Biochemist: The target is the HTH merR-type domain-containing protein from Lactobacillaceae: MNIKTVADTLDLTIDTIRYYERIGVVPPVQRDKNGYRDYQVGDINRLFVAKVLRNAGLSIESLVEYAALEQVSDNPLAAQKELLQEQLDRLNLKLKEIERTRDLLQYKVDTFDERMDQRNRKDIEVEKLWETYHL

The starting design is a 91-residue minibinder: SRLRLEVRGARAATRFFRSGFGGRKEEYFDYFSSLSDEEIKDHIRDFLRNKAPDEYKVFLKPENADLFDGLLEAFKILLDYYKRVYENAQQ

Predicted complex (target, then binder):
């Protein structure tokens, strides 16, 4: 299968396919008698998995490590699972940070009218937002 | 436990390979292809000591010499594989 057909099939740009080849997502692609790349089913499957993992938020660095582990391990699944778990853990930490930011913004919205009404009153303690929201 | 050490070894080898893989790719492959196994092992020891001290403590134990040899073999597999990837991308 030529690169244009692979690009159309996977909904990837030719530049993206070439990039994934350069970083080792696919092994060296066979050439036809005219010197053009002839993508085999295994190559196309590796490109598809790369697309899926990138869409799931894996970094380029993680994608290269994922592919490299297949070359150096007889049982790569355990190492690949550990890699994916690390990426998931990073994403969950970022999600918690976003949730704290959302919670602070929600509090400011919910209390906006009350704070404007209380602005000139001396008996109201001012909150230390940095202690509550840990941002 | 043996499987866990093999997983750590595979990951350490890929991290070592990537630590030196940048800039001019031709120079990287030529340099490491010119080294003996013992010279490559010296580079791996330096990497582990400086960048992966927990792995250094484990893989440099005499009882784990076979696992350290595994790191060398994994690196050589990666070097050959990515050399072919680079050469294919140039065509």
């Amino acid at each position: 299968m030529n690169i244009k057909t692979v690009a159309d099939t996977l909904d990837l740009t030719i530049d993206t396919i070439r990039y994934y080849e350069r970083i080792g997502v696919v092994p060296p692609v066979q050439r036809d008698k005219n010197g053009y790349r002839d993508y085999q089913v295994g190559d196309i499957n590796r490109l598809f998995v790369a697309k899926v993992l990138r869409n799931a938020g894996l970094s380029i660095e993680s994608l290269v490590e994922y592919a490299a582990l297949e070359q150096v391990s007889d049982n790569p699944l355990a190492a690949q699972k550990e890699l994916l778990q690390e990426q998931l853990d990073r994403l969950n930490l970022k999600l918690k940070e976003i949730e704290r930011t959302r919670d602070l913004l929600q509090y400011k919205v919910d209390t906006f009218d009350e704070r404007m009404d209380q602005r000139n009153r001396k008996d109201i303690e001012v909150e230390k937002l940095w202690e509550t929201y840990h941002l | 436990s043996r499987l866990r050490l093999e997983v750590r070894g595979a990951r350490a080898a890929t991290r070592f390979f990537r630590s030196g893989f940048g800039g001019r790719k031709e120079e990287y492959f030529d340099y490491f292809s010119s080294l003996s196994d013992e010279e490559i092992k010296d580079h791996i020891r330096d990497f582990l000591r400086n960048k992966a001290p927990d792995e250094y403590k484990v893989f440099l134990k005499p009882e784990n010499a076979d696992l350290f040899d595994g790191l060398l073999e994994a690196f050589k597999i990666l070097l050959d594989y990515y050399k072919r990837v680079y050469e294919n991308a140039q065509q």

Where do they meet?

Structural biologist: Binder helix 1 faces an acidic patch on the target, including E61, E65, E82 and E86. Binder helix 5 runs from the target's A68, Q71 and V72 to its loop around G24, P27 and P28. Every structure and binding effect here is inferred by computation, not observed.

Biochemist: Is A74→Y predicted to outperform the starting design?

Structural biologist: No, it falls far behind. A74, in helix 5, rests against the target's V72, and with tyrosine no reliable pose emerges. The ring may be too large for so close a contact.

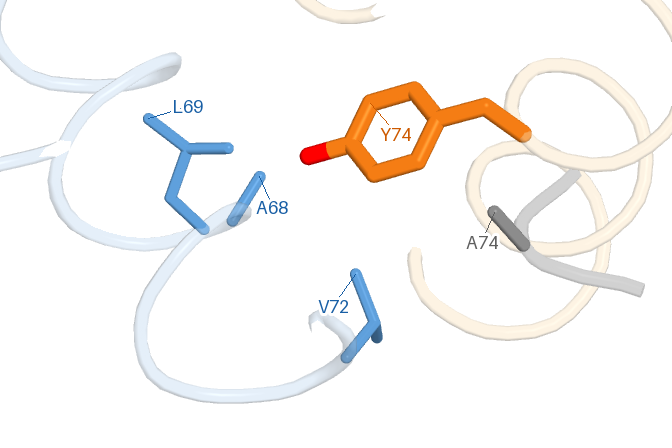
A74→Y near target A68, L69 and V72, with the old side chain gray, the new one orange and target residues blue. Here and below, any dashes link polar atoms that lie close in one sampled model; the text counts only contacts that most of the models share.

Biochemist: Is Y81→E predicted to be the better binder?

Structural biologist: No, far worse. Y81, in helix 5, hydrogen-bonds to the target's G24 backbone and lies against P27 and Q71. Glutamate leaves the pose uncertain, plausibly because it replaces a broad ring with a charge.

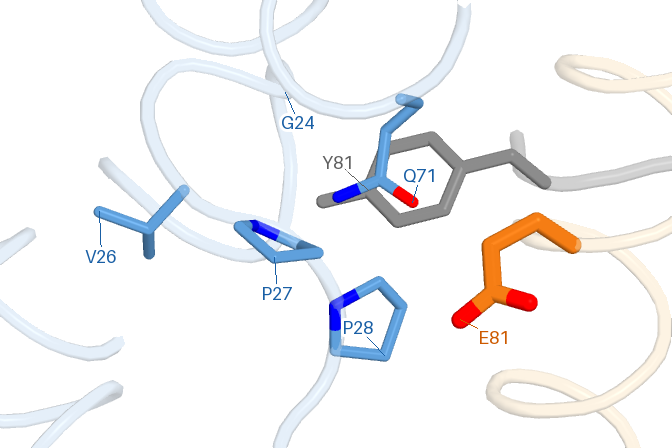
Y81→E near target G24, P27 and Q71.

Biochemist: With R18→Y, should we expect improvement?

Structural biologist: Expect no meaningful change. R18, in helix 1, touches the target's E61 and V64. Tyrosine keeps only V64, while binder R11 picks up target L69, so the arginine seems replaceable.

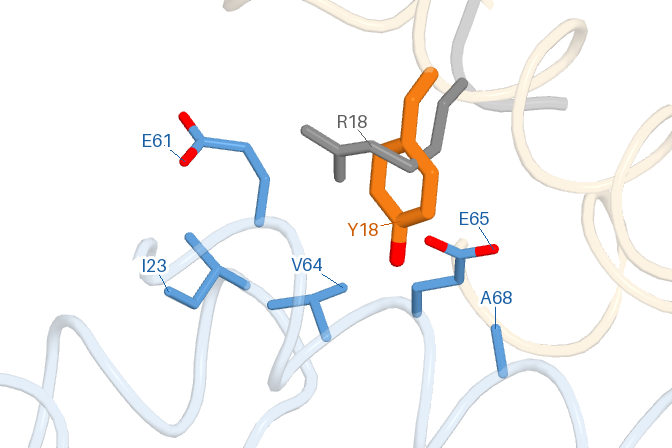
R18→Y near target E61, V64 and E65.

Biochemist: Does N88→I come out ahead in the predictions?

Structural biologist: No, they perform alike. Isoleucine, near the end of helix 5, keeps the contact with target P28 but loses asparagine's hydrogen bonds to R31 and R37. New contacts elsewhere, including a salt bridge from binder R15 to target E65, may compensate.

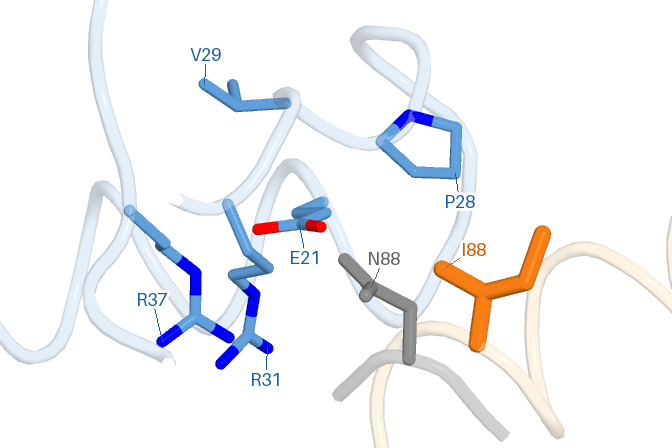
N88→I near target P28, R31 and R37.

Biochemist: Is a candidate combining L3→K, R18→K, A74→P and I77→Y predicted to bind better?

Structural biologist: No, worse. The original residues reach the target's N75 faintly, E61 and V64, V72, and Q71, respectively. The candidate has no dependable pose. Proline could disturb helix 5, but no substitution can be singled out.

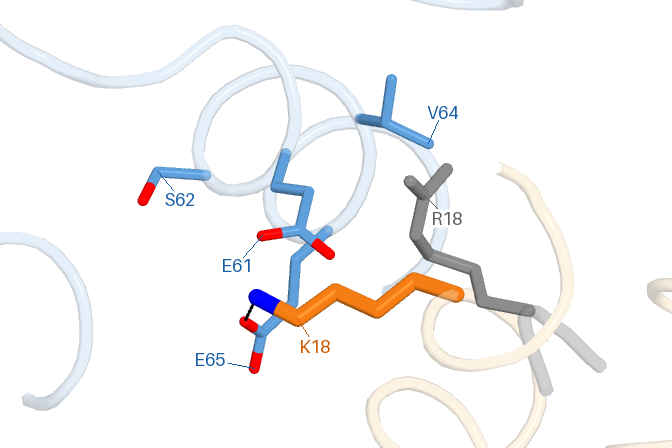
R18→K near target E61, V64 and E65.

Biochemist: Should we expect a gain from A74→T, L78→I, Y81→F and R84→H together?

Structural biologist: Expect a decline. All lie in helix 5, and the binder's placement becomes uncertain. Phenylalanine lacks the hydroxyl for bonding to target G24, and branching near the backbone at 74 and 78 might fit poorly against V72. Their effects can't be separated.

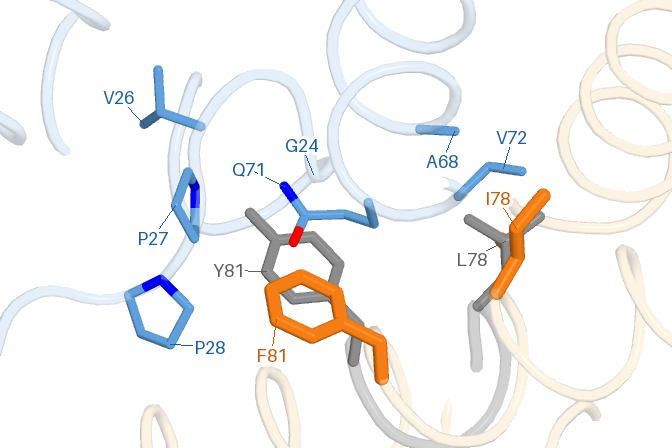
Y81→F and L78→I near target G24, P27, A68 and V72.

Biochemist: Would A10→V, R11→A, I77→L and L78→W outperform the working design?

Structural biologist: No, the candidate is predicted to do far worse, and has no credible pose. Alanine cannot make R11's salt bridges to target E65, E82 and E86, while tryptophan may crowd L78's place on A68 and V72. Any of the substitutions could contribute.

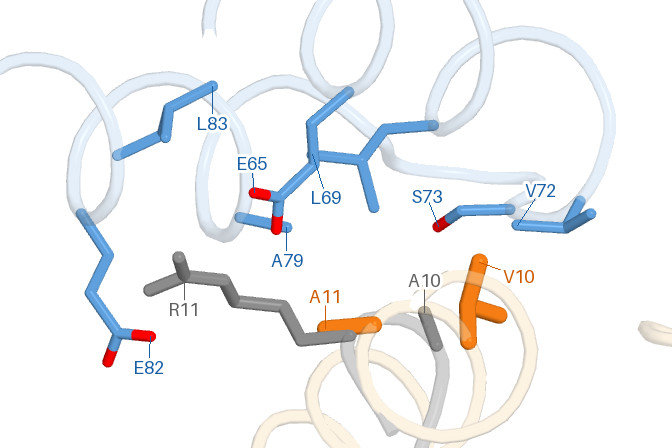
R11→A and A10→V, laid onto the earlier design's pose, near target E65, L69 and E82.

Biochemist: Do T14→H, Y81→L, N88→M and A89→Y make a better predicted binder?

Structural biologist: No, a far worse one, whose pose is unresolved. Larger residues replace T14, against target A68, and A89, against R22, while the side-chain hydrogen bonds of Y81 and N88 are forfeited. The cause stays ambiguous.

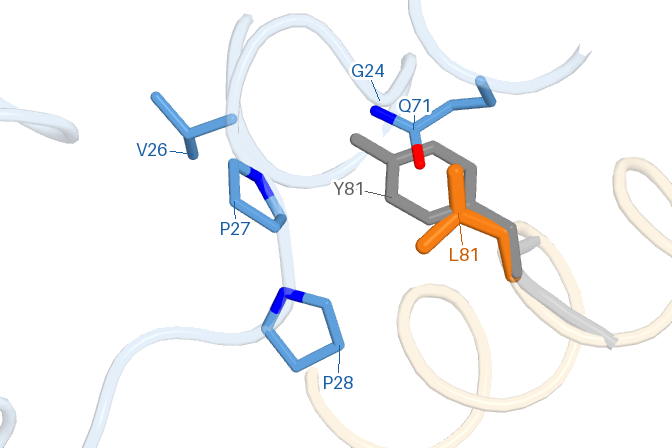
Y81→L, laid onto the earlier design's pose, near target G24, P27 and Q71.

Biochemist: Should we expect T14→K, R18→N, R84→W and N88→D to help?

Structural biologist: Expect a steep decline. Aspartate might seem suited to the target's R31 and R37, but no trustworthy pose supports that pairing. Lysine could be too long beside target A68, though that is only one possibility.

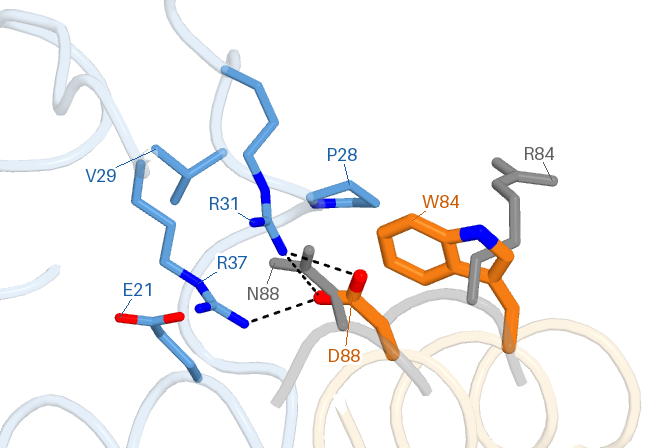
N88→D and R84→W near target P28, R31 and R37.

Biochemist: Is I77→F predicted to beat the working design?

Structural biologist: No, they perform alike. Either side chain leans from helix 5 onto target Q71, so the ring finds no new partner. Binder R11 gains target L69, while binder N88 slips off P28.

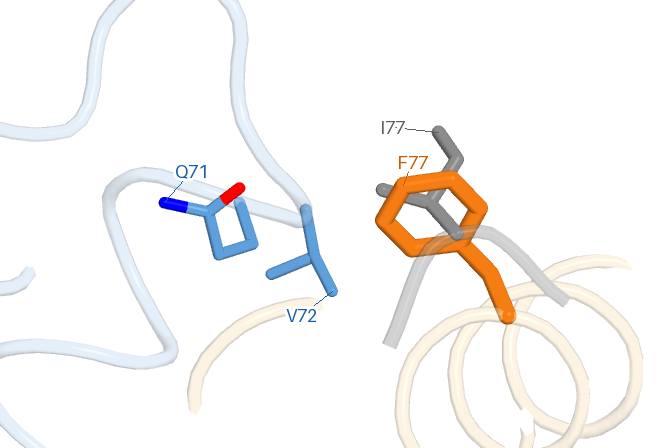
I77→F near target Q71 and V72.

Biochemist: Is Y81→N predicted to bind better?

Structural biologist: No, worse, and without a settled pose. Asparagine can hydrogen-bond, but is probably too short to reach target G24 while covering P27 and Q71 as tyrosine does.

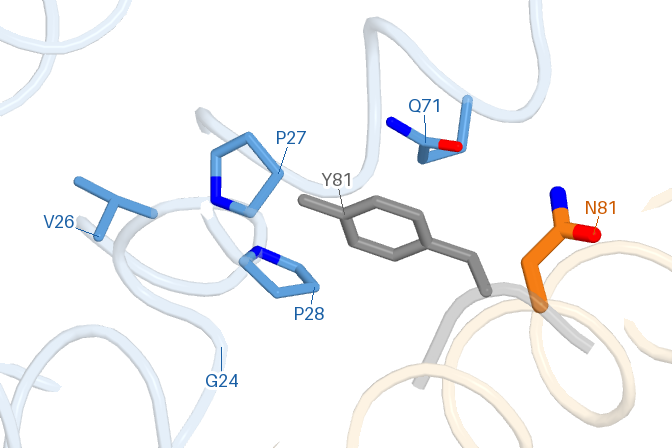
Y81→N near target G24, P27 and Q71.

Biochemist: If we introduce Y82→F, should we expect improvement?

Structural biologist: Yes, improvement is expected, and this becomes the working design. The helix 5 ring keeps target G24 and A68 and adds I23 and V64. Dropping the hydroxyl likely suits these nonpolar surroundings. Binder R11 also gains target L69, and A89 reaches E21.

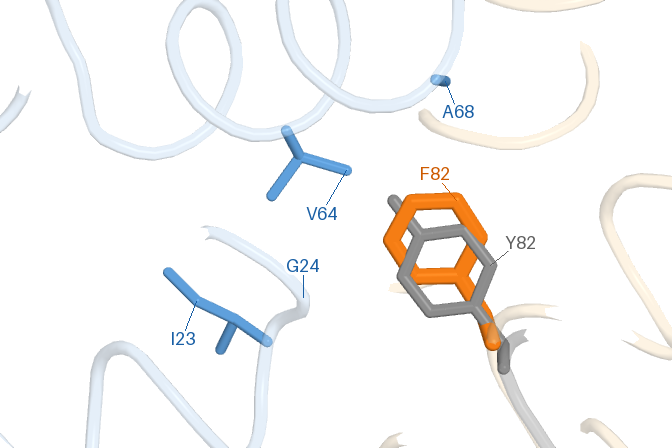
Y82→F near target I23, G24, V64 and A68.

Biochemist: Does F17→Y outperform that in the predictions?

Structural biologist: No, they come out level. Either ring, in helix 1, only grazes target V64. Contact with target I23 passes from binder F82 to F21, and binder T14 meets E65, with no evident benefit.

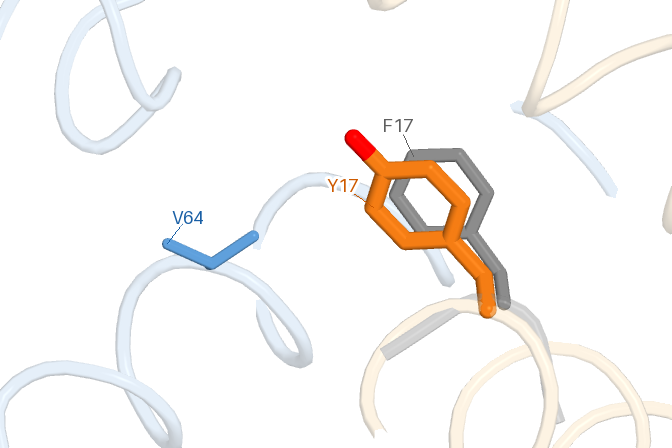
F17→Y near target V64.

Biochemist: Is R18→L predicted to be the better binder?

Structural biologist: Yes, and it is carried forward. In the working design, R18 touches target E61 and forms a salt bridge with E65, whereas leucine simply rests against E65. Binder Y81 regains its hold on target G24, and V7 gains A78, though F82 loses I23 and G24, and T14 loses A68. Since tyrosine here was neutral, losing the charge alone seems insufficient; leucine's shape may let the helices settle better.

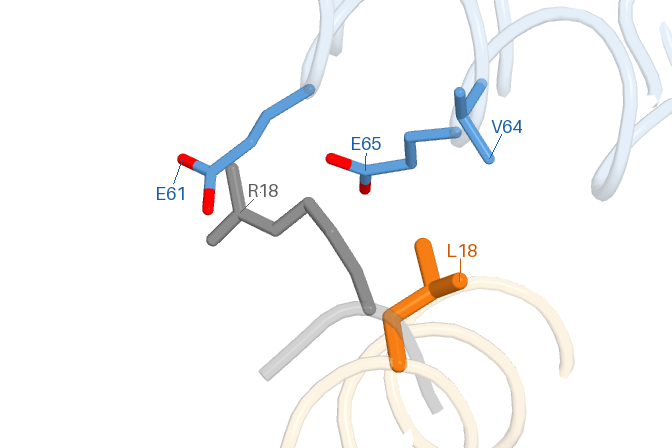
R18→L near target E61, V64 and E65.

Biochemist: Should we expect improvement from L18→I, A74→Q, R84→W and A89→P?

Structural biologist: Expect a decline. Isoleucine moves from target E65 to E61 and V64, glutamine hydrogen-bonds to the V72 backbone, and tryptophan settles on P28. But proline gives up R22, and binder Y81 loses G24 and P27. Those losses may outweigh the additions, though no single substitution can be blamed.

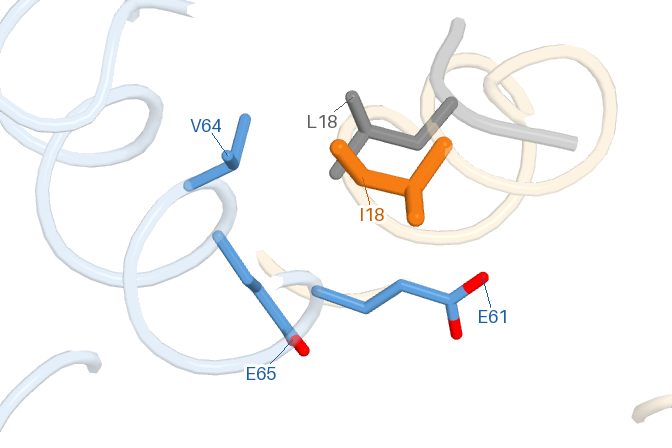
L18→I near target E61, V64 and E65.

Biochemist: Is T14→S predicted to outperform the working design?

Structural biologist: No, they perform alike. Both helix 1 residues merely brush target E65, A68, L69 and V72, so the methyl group seems dispensable. Binder F82 recovers target I23 and G24 while Y81 loses G24, perhaps an even trade.

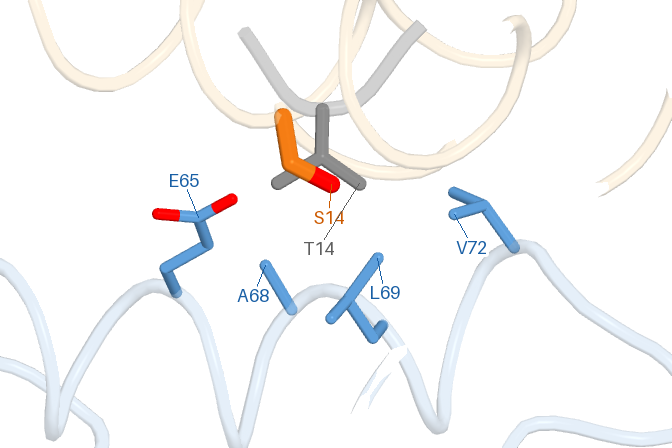
T14→S near target E65, A68, L69 and V72.

Biochemist: Does T14→S with Y56→F, K61→E and E73→K give a better predicted binder?

Structural biologist: Yes, and all are kept in the working design. Serine has no lasting target contact, and neither do the old or new binder residues at 56 in helix 4, 61 in a loop and 73 in helix 5. Direct contacts don't explain the gain. T14→S alone was neutral, so the others or the combination may act through the fold or charge distribution.

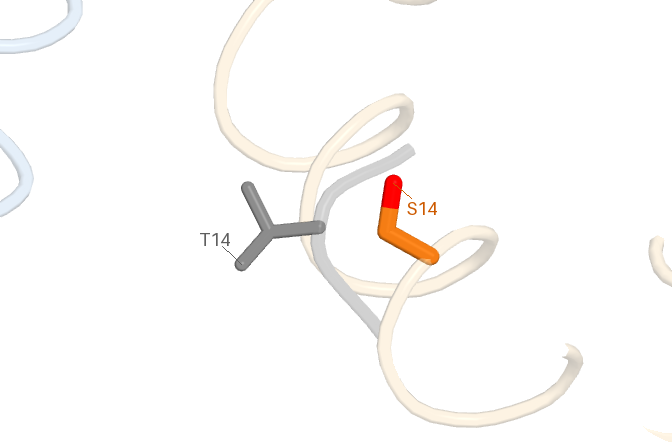
T14→S, with the old binder laid onto the new pose and no target residue close enough to draw.

Biochemist: Should we expect V85→W to improve it?

Structural biologist: Expect a large decline. Valine, in helix 5, nestles against target R22, G24 and P28. Tryptophan keeps P28 and adds P27 but loses R22 and G24, suggesting it is too bulky for that niche.

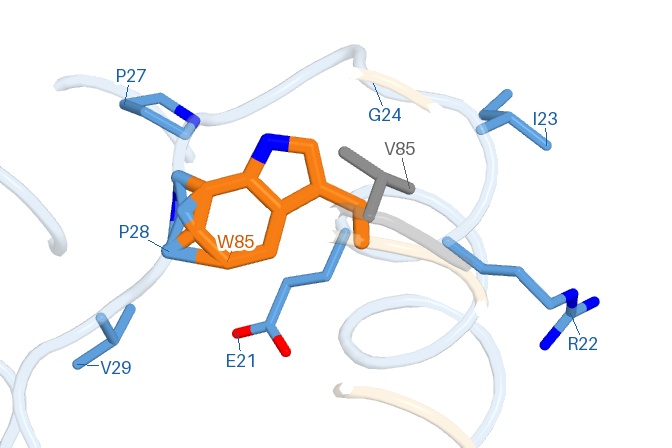
V85→W near target R22, G24, P27 and P28.

Biochemist: Would Y81→R outperform the working design?

Structural biologist: No, it is predicted to do far worse. Arginine touches and hydrogen-bonds to target Q71 but abandons G24 and P27, and binder F82 loses V64. As with glutamate and asparagine, polar groups apparently cannot replace the ring and its well-placed hydroxyl.

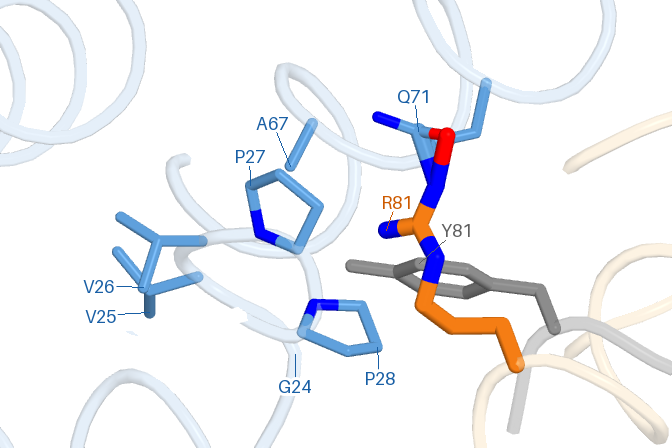
Y81→R near target G24, P27 and Q71.

Biochemist: Which design is best overall?

Structural biologist: The one carrying T14→S, R18→L, Y56→F, K61→E, E73→K and Y82→F, predicted to bind far better than the start and with a confidently modelled interface: SRLRLEVRGARAASRFFLSGFGGRKEEYFDYFSSLSDEEIKDHIRDFLRNKAPDEFKVFLEPENADLFDGLLKAFKILLDYFKRVYENAQQ

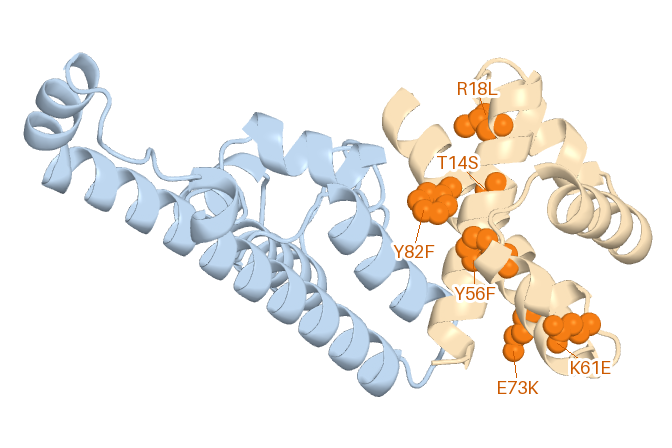
The final complex, with the target pale blue, the binder pale orange and side chains that differ from the start as orange spheres.

Biochemist: What does this target want from a binder?

Structural biologist: The predictions favor a close-fitting, largely nonpolar helix 5. That means tyrosine at 81, hydrogen-bonding to target G24 and covering P27 and Q71, phenylalanine at 82 against V64, and compact valine at 85 against R22, G24 and P28. Small A74 and aliphatic L78 cover the target's V72, with L78 also on A68. Position 77 tolerates phenylalanine, and 88 isoleucine.

On helix 1, the models pair arginines with the acidic patch, although the partners shift. In the final design, binder R4 forms the salt bridges to target E65, E82 and E86, while R11 and R15 pair with target E61. Binder L3 and V7 cover target L69 and V72, and leucine is favored at 18.

The predictions argue against bulky rings at 74 or 85, and against trading Y81 for a charged or short polar side chain.